Mutating a nanobody against a C2 domain-containing protein

A histidine on a helix, with leucines and charged residues nearby, marks the binding site on the target, a C2 domain-containing protein from Mortierellaceae. The binder is a nanobody. All structures and changes in binding described here are computed, not measured in the lab.

Target sequence: MGEKSLHILARHANSLEDVETAGKNDPLVVVTLDLEDKPSWKKSSVKNNAGTNVEWDEVLVLDNYDHSRHHNLYVDVLDKEKTANAVIGYCTIPLHQVIDAGGQLKAKFDLYNKDGKEKGTISLTLTIVNTSESGDNHDNDGPESKGLSTNDQKHQDHIKSLVLKEHGADAAALLGVAGALFLAGSAMRSKPKKEKN

Starting nanobody: QVQLVESGGGLVQAGGSLRLSCAASGSISSSDLVGWYRQAPGKQRELVAAILLDDITAYADSVKGRFTLSRDNAKNTVYLQMNSLKPEDTAVYYCNVRNRNSYWGQGTQVTVSS

Co-folded model of the target and the binder:
């Protein structure tokens, strides 16, 4: 009896929020079954200068999928930055849809921006795979359906932590936010530097 | 680009109250770090209050319990309610909005007479 994996073909995203003040977004996708287990997070490549429409066509594999424990797929679309990645959009995907579709769902999902408003879409093919099976098809030729996505509260809280990280460790110190979200690096700073225009 | 206009400053007696407003010419996201700073004569500009995501707030120790920051995202406006004012609160008060860039208003004078 083999364990199961969730395979995510990150096909493309469209009409993404533009989070750059100058230039174009450099989008990547991050997926996980467990927001608090960073080693379990899987990332696409970064598509430099793609802007608001991007194509990855990359398979991301989340091991140890367990239907009784894992009810949601968490999807972040981030803009690659030098210090901390900016949030372009996110969505929570209830995984019962994949089961209801017979173990593979080719769908387009609405994204939420960091203000919690709907903006843009991401097109994924989600496949539940027994790890003992080789050569599984990660896609199909069928039409893309409309998928169900939400902005689950646990996912919103995760996004808030990412937004805080976008502002940097000195902003976290200014706001009195510390702890595991910024790791030991934030705790090592002596004082915030004076901000200038 | 965002332009910020502070208002609501003036002369008030110690123990009095003022409400400062900061109106933005463009849209302010809840993900922008918005704050009030003040600068008294001969002193460096210091943080008074800041807010991120409508619910992560900070206050300078000298104003905690007396000042309240709030924001109205529909109006792109941030407020600073200042109660129990003291002469040491006399300063020019500046609104700041920070995303990738940092935007400042021109400031509004608050003068608290003893």
């Amino acid at each position: 009896m083999g364990e199961k994996s969730l395979h995510i073909l990150a096909r493309h995203a469209n009409s993404l929020e533009d989070v750059e003040t100058a230039g174009k977004n450099d989008p990547l996708v991050v997926v996980t079954l467990d927001l608090e287990d960073k080693p379990s997070w899987k990332k696409s490549s970064v598509k430099n200068n793609a802007g608001t429409n991007v194509e990855w066509d990359e398979v991301l594999v989340l091991d140890n999928y367990d239907h009784s424990r894992h009810h949601n797929l968490y999807v972040d679309v981030l803009d690659k930055e030098k210090t901390a990645n900016a949030v372009i959009g996110y969505c929570t995907i209830p995984l019962h849809q994949v089961i209801d579709a017979g173990g593979q769902l080719k769908a387009k999902f609405d994204l939420y921006n960091k203000d919690g408003k709907e903006k843009g879409t991401i097109s994924l093919t989600l496949t539940i795979v027994n790890t003992s099976e080789s050569g599984d098809n990660h896609d199909n030729d069928g039409p893309e359906s409309k998928g169900l996505s939400t902005n689950d509260q646990k996912h919103q809280d995760h996004i808030k932590s990412l937004v805080l990280k976008e502002h940097g460790a000195d902003a976290a110190a200014l706001l009195g936010v510390a702890g595991a979200l910024f790791l030991a690096g934030s705790a090592m700073r002596s004082k915030p530097k004076k901000e200038k225009n | 680009q965002v332009q910020l206009v502070e208002s609501g400053g003036g002369l008030v007696q110690a123990g009095g109250s003022l409400r400062l407003s900061c109106a933005a010419s463009g849209s302010i996201s809840s993900s922008d770090l918005v704050g009030w700073y003040r600068q008294a004569p001969g002193k460096q500009r210091e943080l008074v209050a800041a807010i991120l995501l409508d619910d992560i707030t900070a206050y300078a120790d000298s104003v905690k319990g007396r000042f309240t920051l709030s924001r109205d995202n529909a109006k792109n406006t941030v407020y600073l309610q200042m109660n129990s004012l003291k002469p040491e609160d006399t300063a020019v008060y500046y609104c700041n909005v920070r995303n990738r860039n940092s935007y400042w208003g021109q400031g509004t004078q608050v003068t608290v007479s003893s």

Residues are numbered sequentially along each chain, not by an antibody scheme. The histidine is the target's His167, and the nanobody's CDR1 and CDR2 loops both touch it. Each step makes one mutation in the baseline, the best nanobody so far.

1. Q: What happens when Ile56, in CDR2, changes to Trp? A: Computed binding goes up. Ile rests against the target's Leu175, while Trp also reaches Lys160, Leu164, Val177 and Pro192. The broad ring probably covers more nonpolar surface. The binder's Leu33 also gains contact with target Ala171, and its Asp55 lies closer against target Lys160. Trp56 joins the baseline.

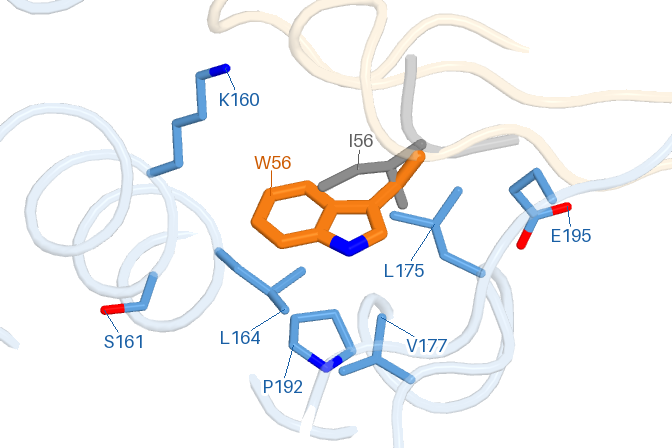
Ile56 to Trp near Lys160, Leu164, Leu175 and Val177, with the old side chain gray, the new one orange and target residues blue. The close-ups each come from a single predicted structure, whose polar contacts are dashed; the text goes by what most predictions agree on, which may be fewer bonds.

2. Q: How does Arg100 to Tyr, in CDR3, fare? A: The modelled interface deteriorates sharply. Arg forms a salt bridge with the target's Glu81, and with Tyr the nanobody cannot be placed reliably. A neutral ring is likely a poor substitute for a positive charge beside this acidic patch. Arg100 stays.

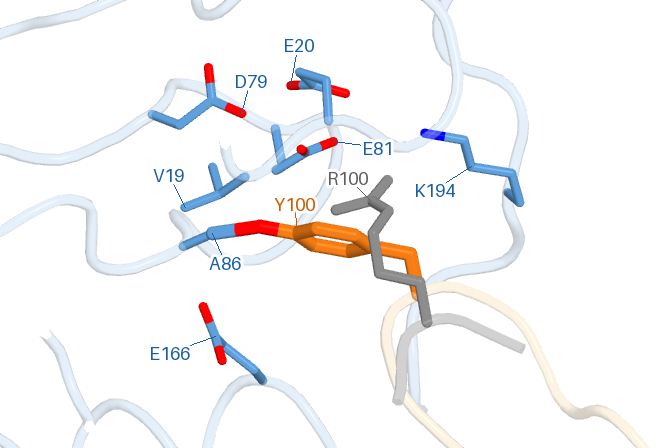
Arg100 to Tyr, with target Val19, Glu20, Asp79 and Glu81.

3. Q: What does Leu53 to Arg do in CDR2? A: It is expected to reduce affinity greatly. Leu lies against the target's Lys160 and Val163, whereas the Arg variant has no dependable bound position. A charged group may be unwelcome on this nonpolar contact. Leu53 remains in the baseline.

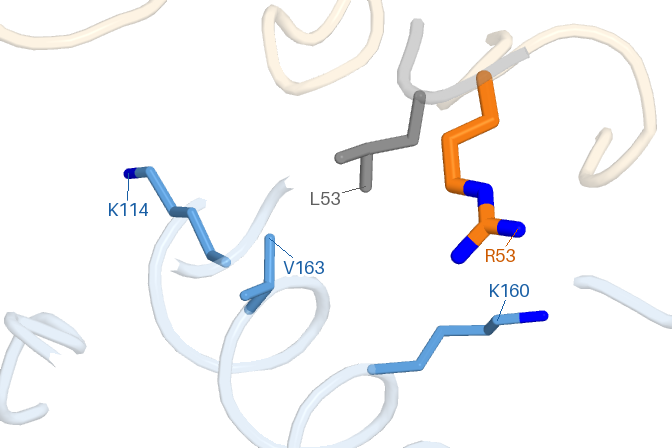
Leu53 to Arg, with target Lys114, Lys160 and Val163.

4. Q: What follows from Asp32 to Asn, in CDR1? A: Computed binding falls steeply. Asp only grazes the target's His167, yet swapping its carboxylate for an amide leaves the binding arrangement uncertain. So slight a contact does not explain the loss. Asp32 is kept.

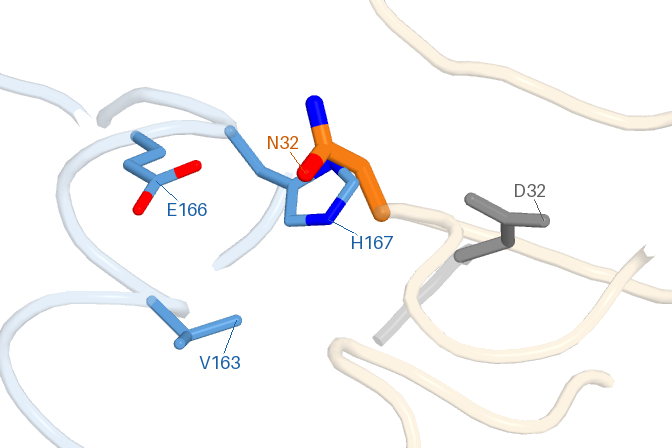
Asp32 to Asn, laid onto the earlier design's pose, with target Val163, Glu166 and His167.

5. Q: How does the design respond to Arg98 to Lys, in CDR3? A: Computed binding is about the same. Arg makes a salt bridge with the target's Asp170 and a hydrogen bond to the His167 backbone. Lys merely brushes His167, and the binder's Leu33 loses touch with target Ala171. Retaining the positive charge may be enough to offset these losses. The baseline keeps Arg98.

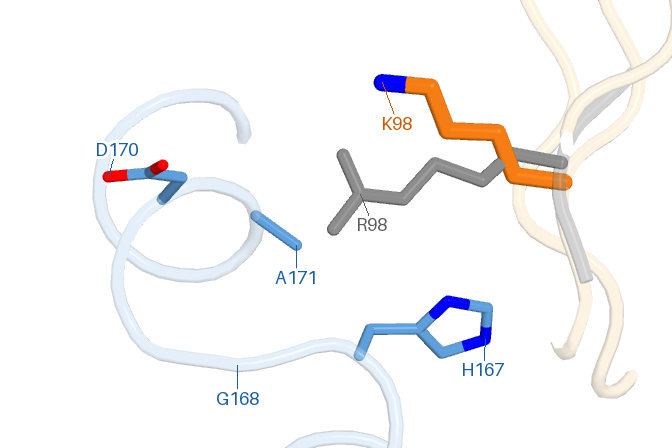
Arg98 to Lys, with target His167, Asp170 and Ala171.

6. Q: What is the effect of Ala58 to Leu, in CDR2? A: The modelled interface deteriorates badly. Ala sits against the target's Leu175, and the Leu variant yields no trustworthy complex. Both side chains are nonpolar, so the extra bulk is the likely problem. Ala58 stays.

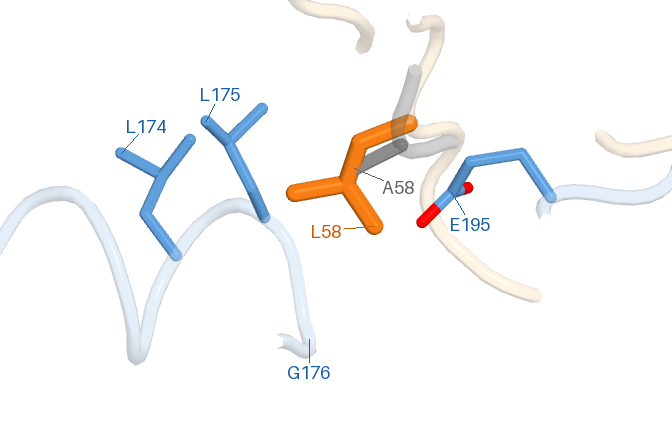
Ala58 to Leu, laid onto the earlier design's pose, with target Leu174, Leu175 and Glu195.

7. Q: What happens with Asp32 to Glu, in CDR1? A: Computed binding goes down. Both side chains only skim the target's His167, so the contacts offer no explanation. Glu costs less than Asn does, which suggests that the negative charge matters along with the short length. Asp32 is retained.

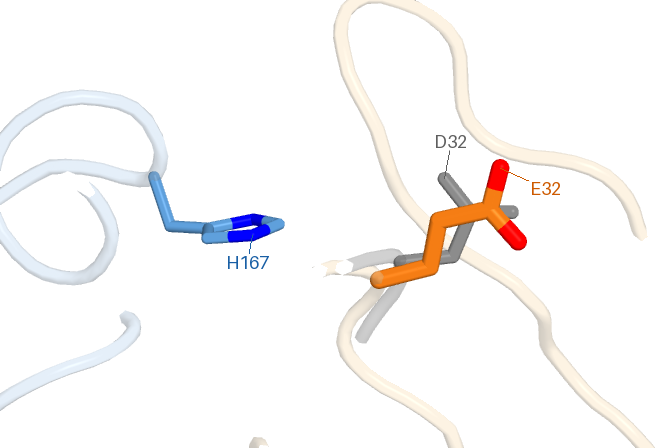
Asp32 to Glu, with target His167.

8. Q: How does Thr57 to Lys, in CDR2, fare? A: Predicted affinity is essentially unchanged. Either residue has only a glancing contact with the target's Leu175. The position probably lies at the edge of the interface, with room for a long, charged side chain. The baseline keeps Thr57.

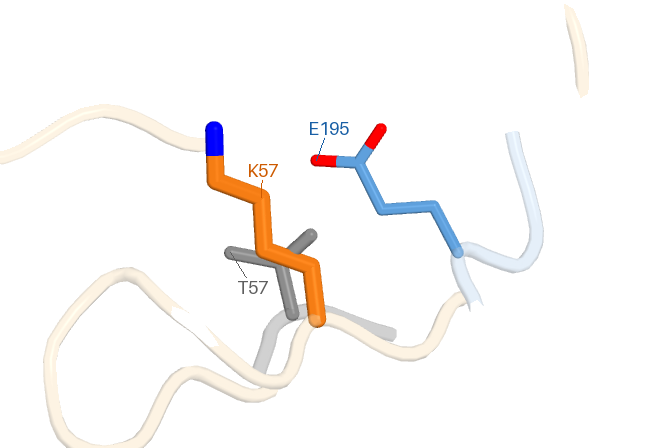
Thr57 to Lys, with target Glu195.

9. Q: What does Leu33 to Met do in CDR1? A: A large drop in affinity is expected. Leu nestles among the target's His167, Ala171 and Leu175, but with Met the nanobody's placement becomes unreliable. Met is also nonpolar, so the branched shape of Leu may be what suits this face of the helix. Leu33 stays.

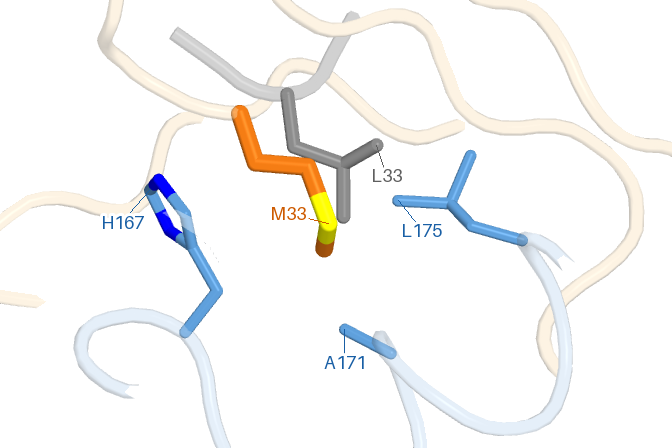
Leu33 to Met, with target His167, Ala171 and Leu175.

10. Q: What follows from Arg98 to Leu, in CDR3? A: Computed binding goes far down. Leu cannot reproduce Arg's salt bridge to the target's Asp170 or its hydrogen bond to the His167 backbone, and no convincing bound arrangement emerges. Since Lys is tolerated, the position appears to need a positive charge more than those exact bonds. Arg98 is kept.

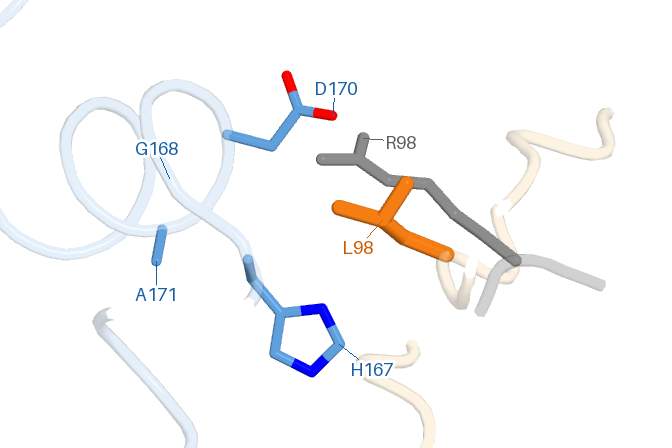
Arg98 to Leu, with target His167, Asp170 and Ala171.

11. Q: What is the effect of Asp55 to Thr, in CDR2? A: The modelled interface improves. Asp lies against the target's Lys160 and forms a salt bridge with it, while Thr makes a hydrogen bond to the same lysine. The contacts alone do not explain the gain, though a neutral hydroxyl may be cheaper than a carboxylate to draw out of water. Thr55 is carried forward.

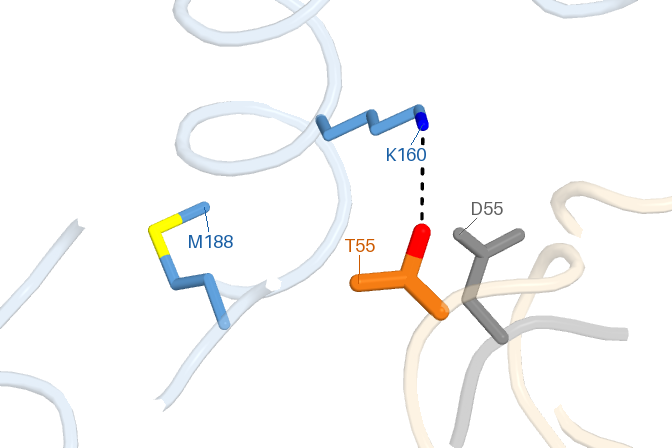
Asp55 to Thr, with target Lys160 and Met188.

12. Q: How does the design respond to Ser29 to Asn, in CDR1? A: The mutation is expected to enhance affinity. Ser hydrogen-bonds to the target's Asp115, whereas Asn simply rests against it. The binder's Ser31, however, gains hydrogen bonds to Asp115, including through the backbone. The benefit may therefore come from how the whole loop settles around this carboxylate. Asn29 enters the baseline.

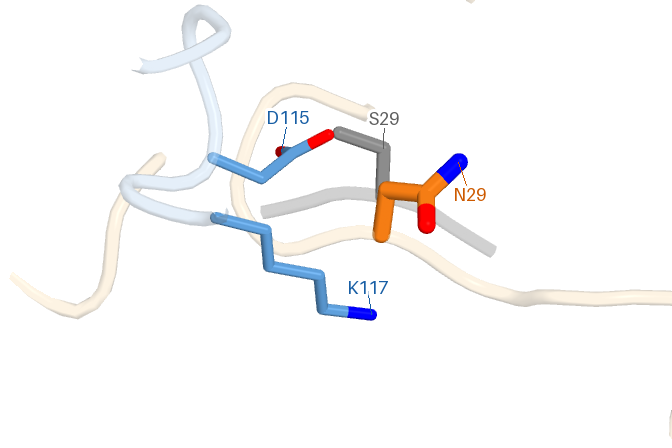
Ser29 to Asn, with target Asp115 and Lys117.

13. Q: What happens when Ser30, in CDR1, changes to Arg? A: Computed binding holds roughly steady. Ser bonds to the target's Asp115 through both its backbone and its hydroxyl. Arg keeps only the backbone hydrogen bond, and the nanobody shifts on the target. Despite the opposite charges, no salt bridge appears. Ser30 remains.

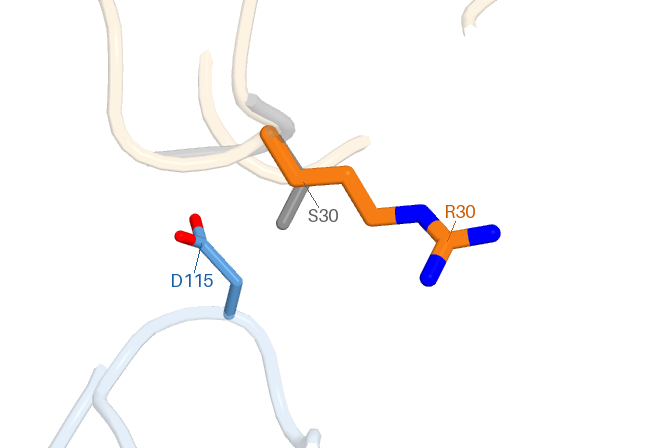
Ser30 to Arg, with target Asp115.

14. Q: How does Ala58 to Leu fare on the present baseline? A: The modelled interface deteriorates, though less severely than in step 6. Leu gives up Ala's contact with the target's Leu175 and only brushes Leu174 and Glu195. Both results suggest that a larger side chain does not fit where the methyl group sits. Ala58 is kept.

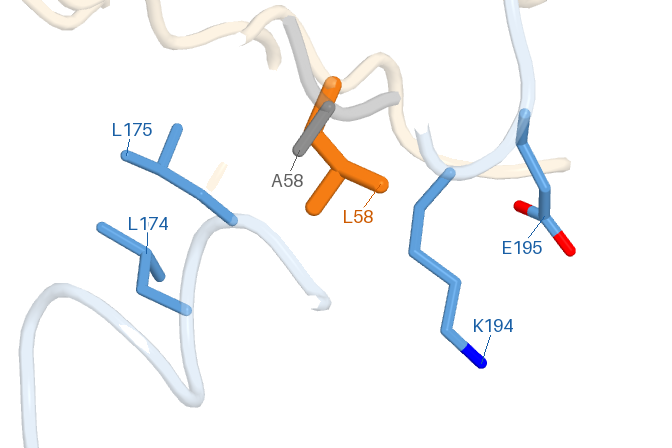
Ala58 to Leu, with target Leu174, Leu175, Lys194 and Glu195.

15. Q: What does Leu53 to Tyr do in CDR2? A: Computed binding goes up. Tyr preserves Leu's contacts with the target's Lys160 and Val163 and adds a hydrogen bond to the Lys114 backbone. An uncharged ring with a polar tip seems to serve both surfaces, outweighing the loss of the bond between binder Thr55 and target Lys160. Tyr53 joins the baseline.

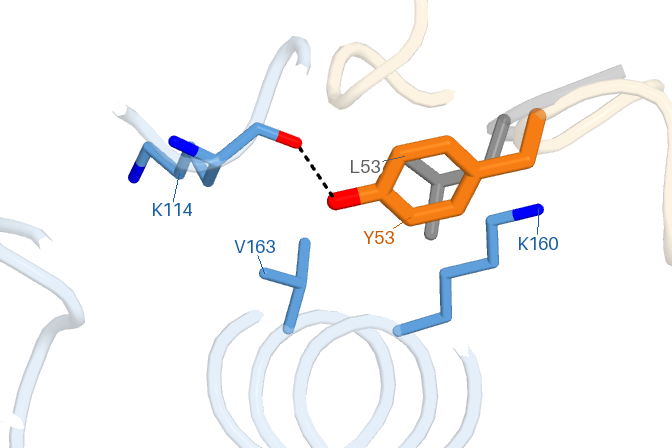
Leu53 to Tyr, with target Lys114, Lys160 and Val163.

16. Q: What follows from Tyr53 to Glu, in CDR2? A: Affinity is expected to fall sharply. Tyr lies against the target's Lys160 and Val163 and bonds to the Lys114 backbone, while the Glu variant cannot be positioned with any certainty. Arg also fares poorly here, so a largely nonpolar side chain seems preferable to either charge, even with lysines nearby. Tyr53 stays.

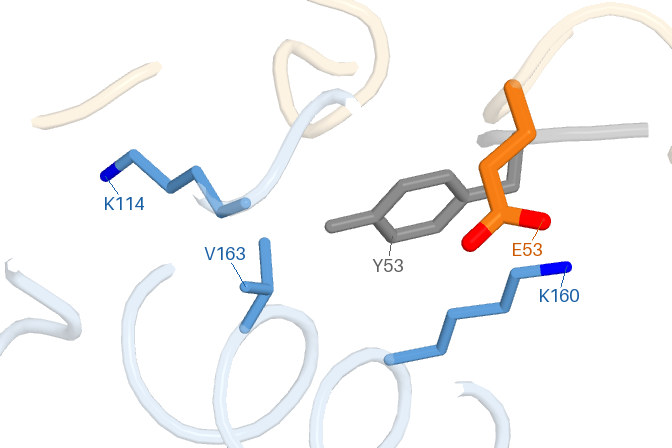
Tyr53 to Glu, laid onto the earlier design's pose, with target Lys114, Lys160 and Val163.

The best design comes from step 15 and combines Ser29 to Asn, Leu53 to Tyr, Asp55 to Thr and Ile56 to Trp. Its computed binding is far better than the starting nanobody's, and its interface is modelled with confidence.

Final nanobody: QVQLVESGGGLVQAGGSLRLSCAASGSINSSDLVGWYRQAPGKQRELVAAILYDTWTAYADSVKGRFTLSRDNAKNTVYLQMNSLKPEDTAVYYCNVRNRNSYWGQGTQVTVSS

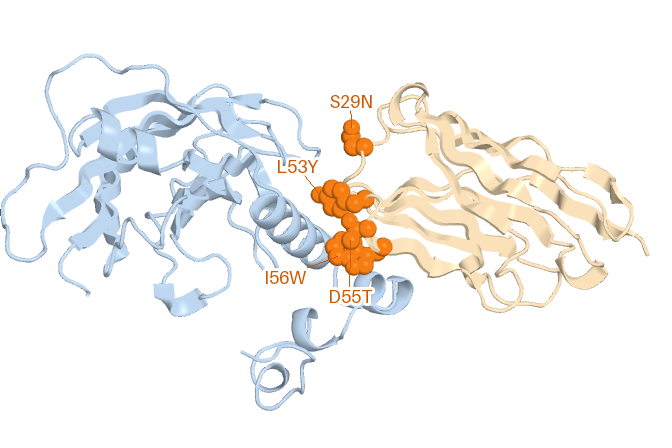
The whole final complex, with the target pale blue, the binder pale orange and side chains that differ from the start as orange spheres.

For this target, the predictions favor a nonpolar core over Leu164, His167, Leu174 and Leu175. The binder supplies it with Leu33, framework Leu47, Leu52, a large ring at position 56 and a small Ala58. Beside the core, Tyr53 covers target Lys160 and Val163 while bonding to the Lys114 backbone, and Thr is preferred to Asp at binder position 55.

Around the rim, the predictions favor the binder's Asn29, Ser30 and Ser31 at target Asp115, a positive side chain at position 98 near target Asp170, and Arg100 at the acidic loop holding target Glu20. Binder Asp32 is worth keeping despite its faint contact, while positions 30 and 57 tolerate a long basic residue. The changes they argue against are a charge at 53, extra bulk at 58, Met at 33, Asn or Glu at 32, and loss of the positive charge at 98 or 100.